A phenylalanine displayed on a helix, with arginines close by on either side, is the most distinctive residue of the site studied here. It belongs to the target, a RinA-family phage transcriptional activator from Bacillales, whose sequence may represent a single domain. All structures are computed, and every statement about binding rests on a prediction for the interface, not a measurement.

Target sequence: MQAVKLRKSTFKHVEAEICAYPEYQKEIKSIREEIINGQGEVDENFGAGKNSPREPGRPTEKIATRLVTNRRLRHLEEVTEAIEDVYNRLDDTQKKMVKLRYWNRESLGWEAIAYHCNIGRASAFRYREAIVQSIGERIGWK

Starting binder sequence: DISDEELIEELAEAARSIKNEEEFDAFLNRAYDILLEVDDDEFLQEIAARVLAEMEGSDRLAEVEFMFEDVVERKSDAAEQ

Folding the sequences together gives this model.
């Protein structure tokens, strides 16, 4: 008996987030590159004000602040980190299941996944529940 | 050759009498194959309602629900040809 169970609608939302993980990683990369590379110093000659021995507002400090405060980026990292934390603790069979179901161009049905992983259908369904529940708990959804 | 009522009762009784993981695995395998052969969506839903009622409060309820979902998904995929 699980101590904490997701509602069915939440369970399905967590699965949708798992499916989106590869696209989330691409989006994270894109957002970070946009913040780092897409905005240089507005006035490069402002630093040429050599009357001041210490120049405030360095580009690297501004970039670091934007990375920390970007709400979309923080959300995506929080979700992807939760997925990675659970995934990295899975055994090889469970990792294969996740890849075949959620990260494959053609998502396999669970009966086919059980066949490919050489496990029973009950085990496949039980692993589905455990993996999704664990990710939902790490994200903090109910 | 058995009637619709006999099939429902057979599956419901099998679900009711599962004692261990081996019997559960056998149940899922047999039920899945039978459900794939059911042409009538309304009959499929009736089987689901009866079997899931036997599983109320069971640790195995979710797995049986996943089985029915997977059967429905597979039938929907075949229908899109």
């Amino acid at each position: 008996m699980q101590a904490v169970k997701l509602r069915k609608s939440t369970f399905k939302h967590v699965e949708a987030e798992i499916c989106a993980y590869p696209e989330y990683q691409k989006e994270i990369k894109s957002i970070r590159e946009e913040i780092i590379n897409g905005q240089g110093e507005v006035d490069e000659n402002f630093g040429a004000g050599k009357n001041s021995p210490r120049e405030p507002g360095r580009p690297t400090e501004k970039i670091a602040t934007r990375l920390v405060t970007n709400r979309r980026l923080r959300h995506l990292e929080e979700v992807t980190e939760a997925i990675e934390d659970v995934y990295n603790r899975l055994d090889d069979t469970q990792k294969k299941m996740v890849k075949l179901r959620y990260w494959n161009r053609e998502s396999l049905g669970w009966e086919a996944i059980a066949y490919h992983c050489n496990i029973g259908r009950a085990s496949a369904f039980r692993y589905r529940e455990a993996i999704v529940q664990s990710i939902g708990e790490r994200i903090g959804w109910k | 050759d058995i009637s619709d009522e006999e099939l429902i009762e057979e599956l419901a009784e099998a679900a009711r009498s599962i004692k261990n993981e081996e019997e559960f695995d056998a149940f899922l395998n047999r039920a899945y194959d039978i459900l794939l052969e059911v042409d009538d969506d309304e009959f499929l839903q009736e089987i689901a309602a009866r079997v899931l009622a036997e599983m109320e409060g069971s640790d195995r309820l979710a797995e049986v629900e996943f089985m029915f979902e997977d059967v429905v998904e597979r039938k929907s995929d075949a229908a899109e040809q």

The 81-residue minibinder faces the site with helices 2 and 4, and that phenylalanine is target F125. Each variant is built on and compared with the current lead, initially the starting design. All changes are to the binder.

## Variant 1

Our model suggests that L28R/E65Y/F66Y severely hinders recognition of the target. No reliable complex emerges, so only the original contacts offer clues. L28 on helix 2 rests against target R121, A122 and F125, where arginine would bring like charges together. On helix 4, E65Y removes a salt bridge to target K8, and F66Y adds a hydroxyl to a ring lying against target F11, F125, R128 and E129.

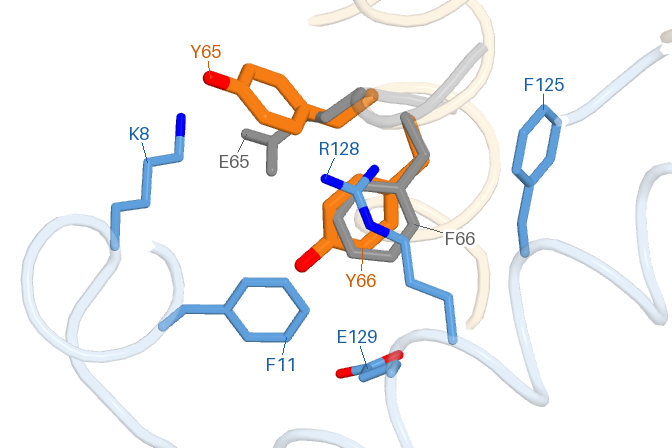
F66Y and E65Y overlaid on the earlier pose near target K8, F11 and F125, with old side chains gray, new ones orange and target residues blue. The close-ups each come from a single predicted structure, whose polar contacts are dashed; the description keeps to bonds found in a majority of the models.

## Variant 2

N29S/Y32K/R74H makes predicted binding far weaker, leaving the binder's placement uncertain. On helix 2, N29 hydrogen-bonds to target R121, while Y32 lies against R121 and E111. Serine may be too short, and lysine may be repelled by the arginine. Histidine, usually neutral, is unlikely to preserve the salt bridge from R74 on helix 4 to target E111.

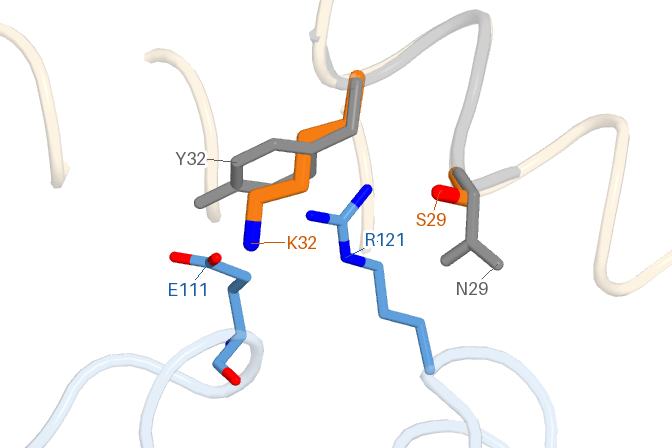
Y32K and N29S overlaid on the earlier pose, with target E111 and R121.

## Variant 3

When L28R/E69K is introduced, the modelled complex is much weaker and has no dependable geometry. Arginine again replaces the leucine beside target R121, and E69K reverses a helix 4 charge that pairs with target K12 and R128. Both changes plausibly create repulsion.

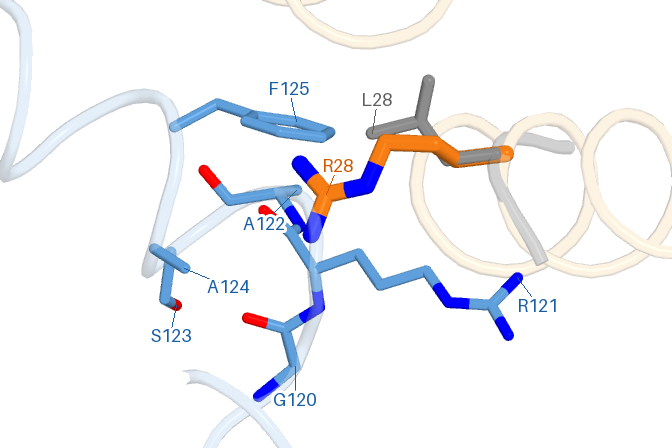
L28R overlaid on the earlier pose, with target residues G120 to F125.

## Variant 4

Our model suggests that L28Y/D33E/D70N greatly impairs recognition, and it cannot place the binder with confidence. D70 on helix 4 accepts hydrogen bonds from the backbone of target W110 and E111, a helix-capping role for which neutral asparagine is generally less suited. Tyrosine may crowd position 28, while D33E lengthens the helix 2 acid paired with target R121.

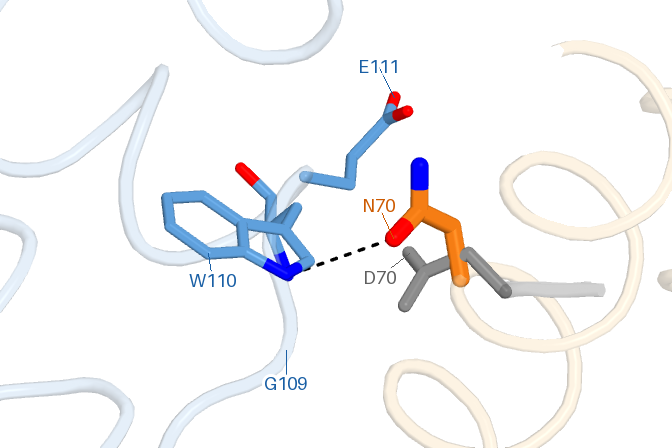
D70N with target G109, W110 and E111.

## Variant 5

L61A/F66G is predicted to make binding far weaker, with no trustworthy pose. L61 on helix 4 has no persistent target contact, so any effect there is probably indirect. Glycine at 66 removes the ring that meets target F11 and F125, and may also loosen the helix.

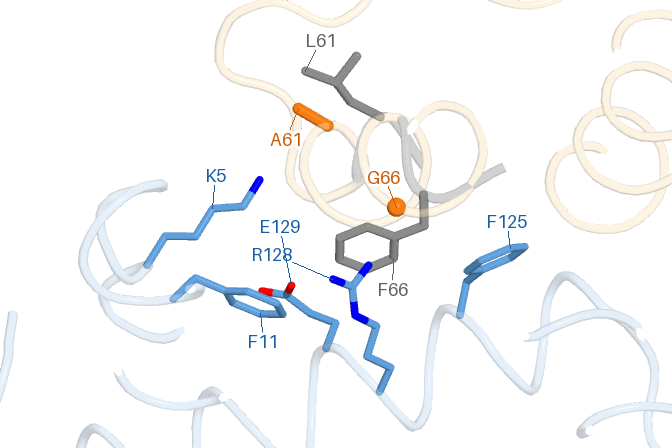
F66G and L61A with target K5, F11, F125, R128 and E129.

## Variant 6

When E21V/E63D/E69D is introduced, the predicted complex is much weaker and its arrangement unresolved. E21 on helix 2 and E63 on helix 4 both form salt bridges with target R126. Valine cannot do so, and the shorter aspartates may fall short of R126 from position 63 and of target K12 and R128 from position 69.

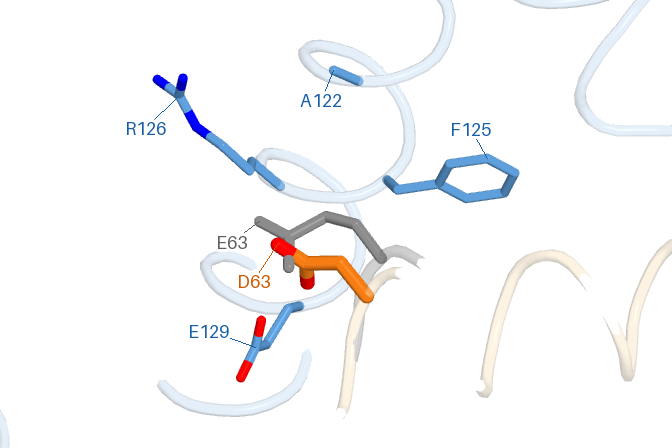
E63D with target A122, F125, R126 and E129.

## Variant 7

Our model suggests that S17Q/A62R/D77K greatly enhances recognition. On helix 4, A62 only grazes target E129, whereas R62 lies against it and hydrogen-bonds to the backbone of target L6. D77 has no lasting contact, but K77 reaches the backbone of target S107. Position 17 on helix 1 stays off the interface. Elsewhere, binder D25 trades a hydrogen bond to the backbone of target A122 for a salt bridge with R126.

The long basic side chains probably help by reaching loop carbonyls at the edges of the site, although their contributions are not separated. All three changes carry forward in the current lead.

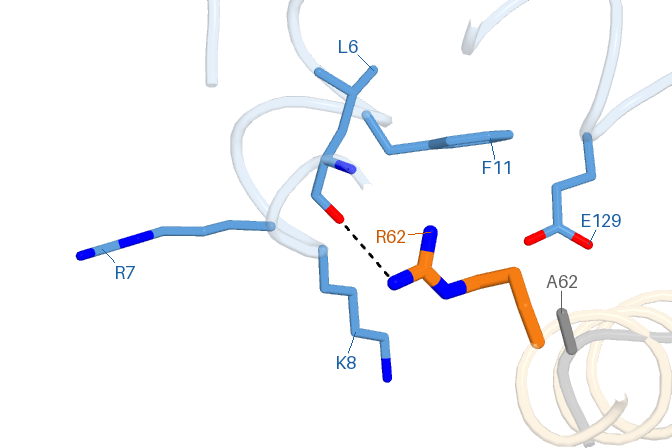
A62R with target L6, R7, K8, F11 and E129.

## Variant 8

E21Q/F66E makes predicted binding far weaker. Q21 still touches target R126 but loses the salt bridge. E66 keeps contact with target F125 and R128, yet loses F11 and puts a negative charge near E129. An acid appears to be a poor substitute for a ring between aromatic neighbors.

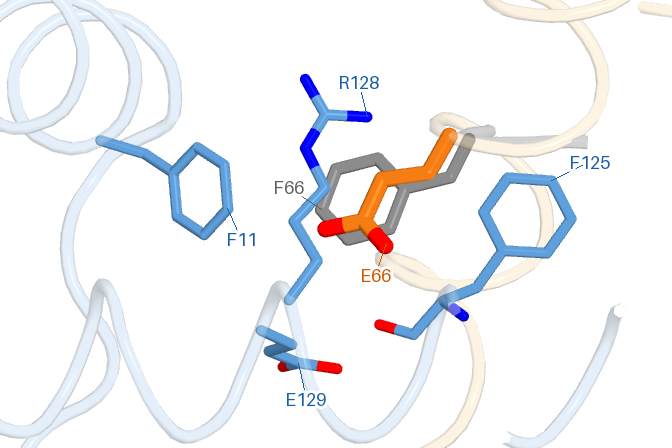
F66E with target F11, F125, R128 and E129.

## Variant 9

When D59E/F66K is introduced, the computed complex is much weaker, and no pose is convincing. D59, in a binder loop, makes a backbone hydrogen bond with target K5, which glutamate could in principle retain. The likelier cause is lysine at 66, which replaces aromatic packing with a positive charge near target R128.

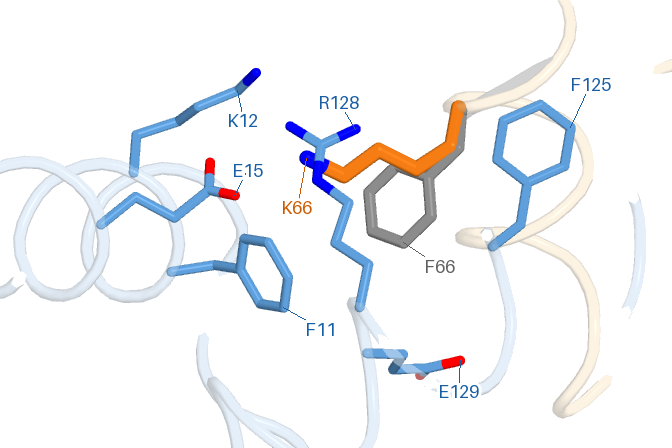
F66K overlaid on the earlier pose, with target F11, K12, E15, F125, R128 and E129.

## Variant 10

Our model suggests that F24L/Y32K/R62A strongly hinders recognition, leaving the docking undefined. F24 on helix 2 only brushes target A122 and R126, so its contacts explain little. Y32K again puts a positive charge by target R121, and R62A gives up the reach to the backbone of target L6.

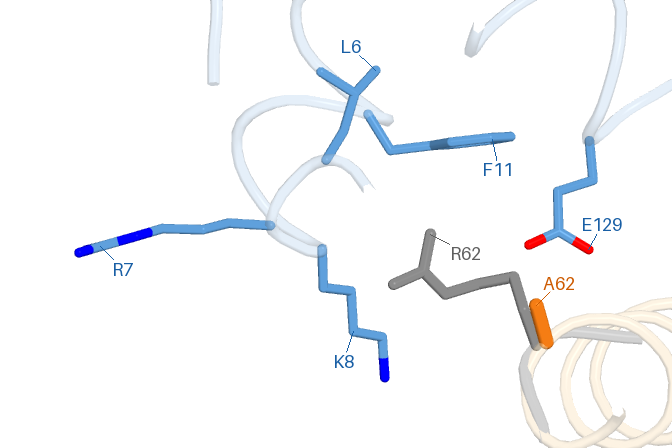
R62A overlaid on the earlier pose, with target L6, R7, K8, F11 and E129.

## Variant 11

L28M/M67I/D70L is expected to make binding far weaker. M28 only skims the target R121, A122 and F125 surface that leucine covers, and I67 on helix 4 loses methionine's contact with F125. L70 touches target W110 and R121, but its side chain cannot accept the backbone hydrogen bonds that aspartate does. Binder E63 also loses target R126. New contacts from binder F24 and R62 apparently do not compensate.

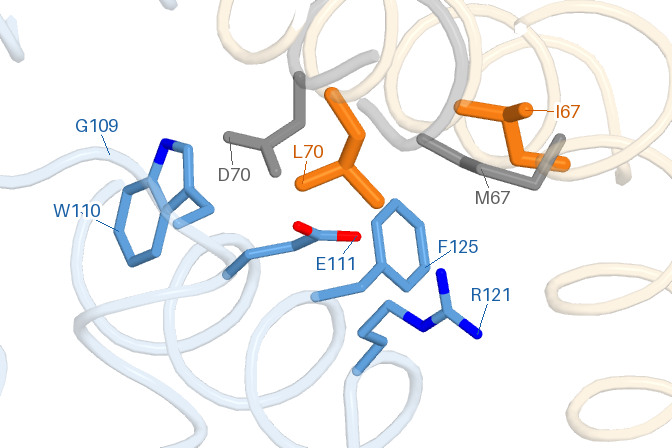
D70L and M67I with target G109, W110, E111, R121 and F125.

## Variant 12

When E21Y/E63P is introduced, the modelled complex is weaker. Y21 still lies against target R126, but both changes remove salt bridges to it. P63 makes only glancing contact with target F125, R126 and E129, and proline may distort helix 4. Binder L28 also loses contact with target R121.

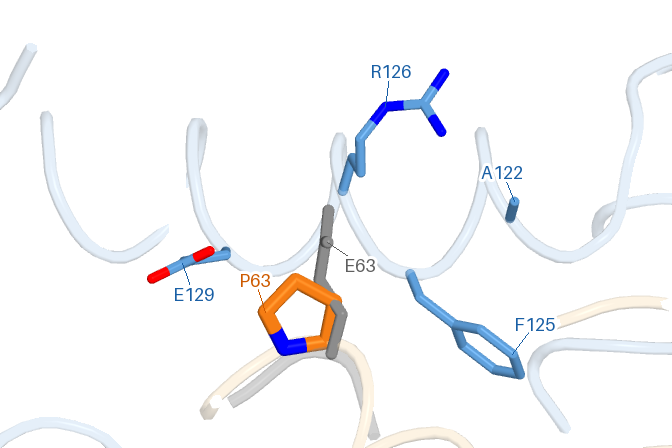
E63P with target A122, F125, R126 and E129.

## Variant 13

Our model suggests that Y32E/R62G/E73A severely hinders recognition, and it settles on no credible complex. Y32E replaces a ring with an acid next to target E111. R62G removes the side chain that reaches target L6 and E129, and E73A removes a salt bridge from helix 4 to target R101. Any of these could contribute.

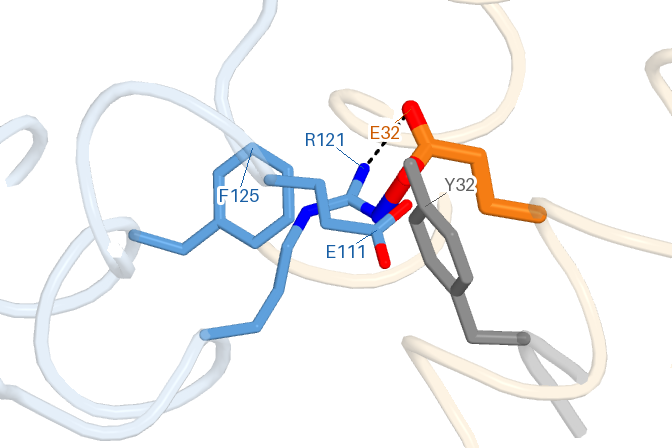
Y32E with target E111, R121 and F125.

## Variant 14

L28V/E63Q makes predicted binding stronger. The smaller V28 retains contact with target R121, A122 and F125, and binder Y32 now reaches F125 too. Q63 gives up the salt bridge to target R126 but still lies against F125 and R126, and it gains a hydrogen bond to E129. A neutral amide may suit this position between opposite charges, though either change could drive the gain. Both join the current lead.

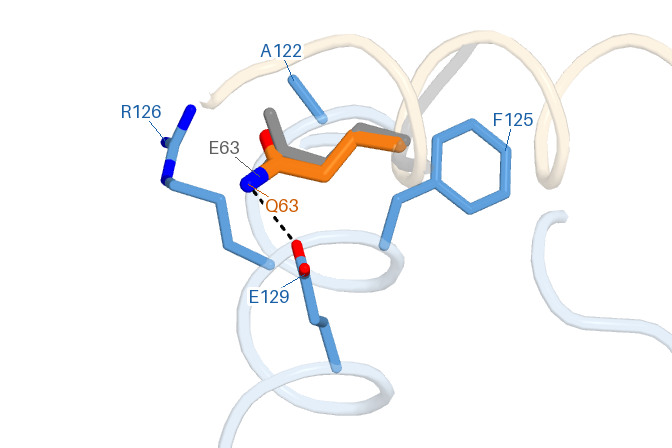
E63Q with target A122, F125, R126 and E129.

## Variant 15

When V28I/R62K/K77R is introduced, the predicted complex is about as tight as before. I28 covers the same target residues as valine. K62 keeps the contacts with target L6 and E129 and adds F11. R77 keeps the hydrogen bond to target S107 and touches L108, but approaches the like-charged R101. These conservative changes seem interchangeable or offsetting, and none is carried forward.

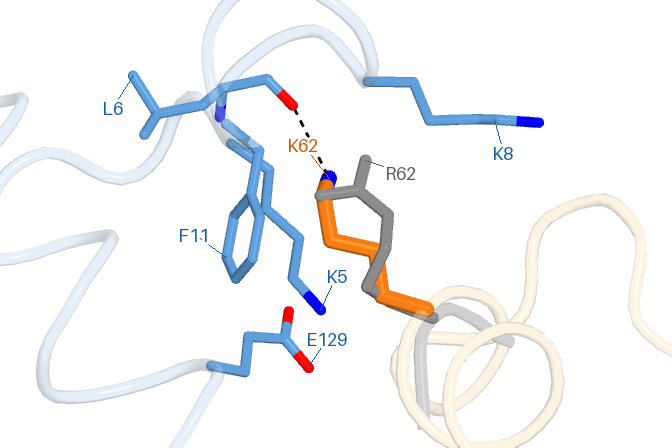
R62K with target K5, L6, K8, F11 and E129.

## Variant 16

Our model suggests that Y32W/F66K greatly hinders recognition, with no reliable binding mode. Tryptophan may be too bulky for the place Y32 occupies against target E111, R121 and F125. Lysine again removes the ring at 66 from between target F11 and F125.

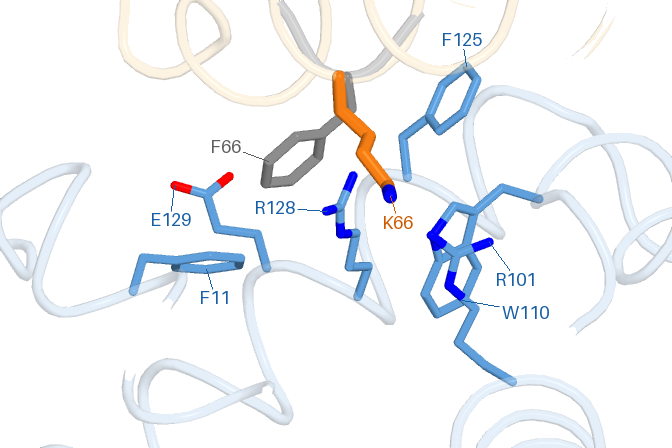
F66K overlaid on the earlier pose, with target F11, R101, W110, F125, R128 and E129.

## Final design and target preferences

The best design is variant 14, which carries S17Q/L28V/A62R/E63Q/D77K. It has a confidently modelled interface and is predicted to bind far better than the starting design.

Final binder sequence: DISDEELIEELAEAARQIKNEEEFDAFVNRAYDILLEVDDDEFLQEIAARVLAEMEGSDRLRQVEFMFEDVVERKSKAAEQ

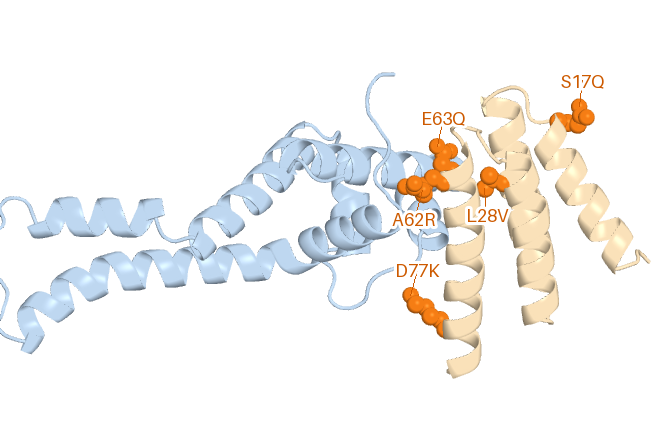
The whole final complex, with the target pale blue, the binder pale orange and side chains that differ from the start as orange spheres.

Because every variant combines changes, preferences at single positions are inferences. The predictions favor a nonpolar center around target F125, built from binder F66, Y32, M67 and valine or isoleucine at 28, with glutamine beside it at 63. They favor keeping D70 against the backbone of target W110 and E111, and arginine or lysine at 62 and 77 to reach the backbone of target L6 and S107.

Around this center, the favored design matches the target's charges. Binder E21 and D25 pair with R126, D33 with R121, E65 with K8, E69 with K12 and R128, E73 with R101, and R74 with E111.

The predictions argue against arginine or tyrosine at 28, proline at 63, and shortening or reversing the acid at 69. Above all, they discourage giving up Y32, F66 or D70, since every variant that replaces one of them is predicted to bind far more weakly.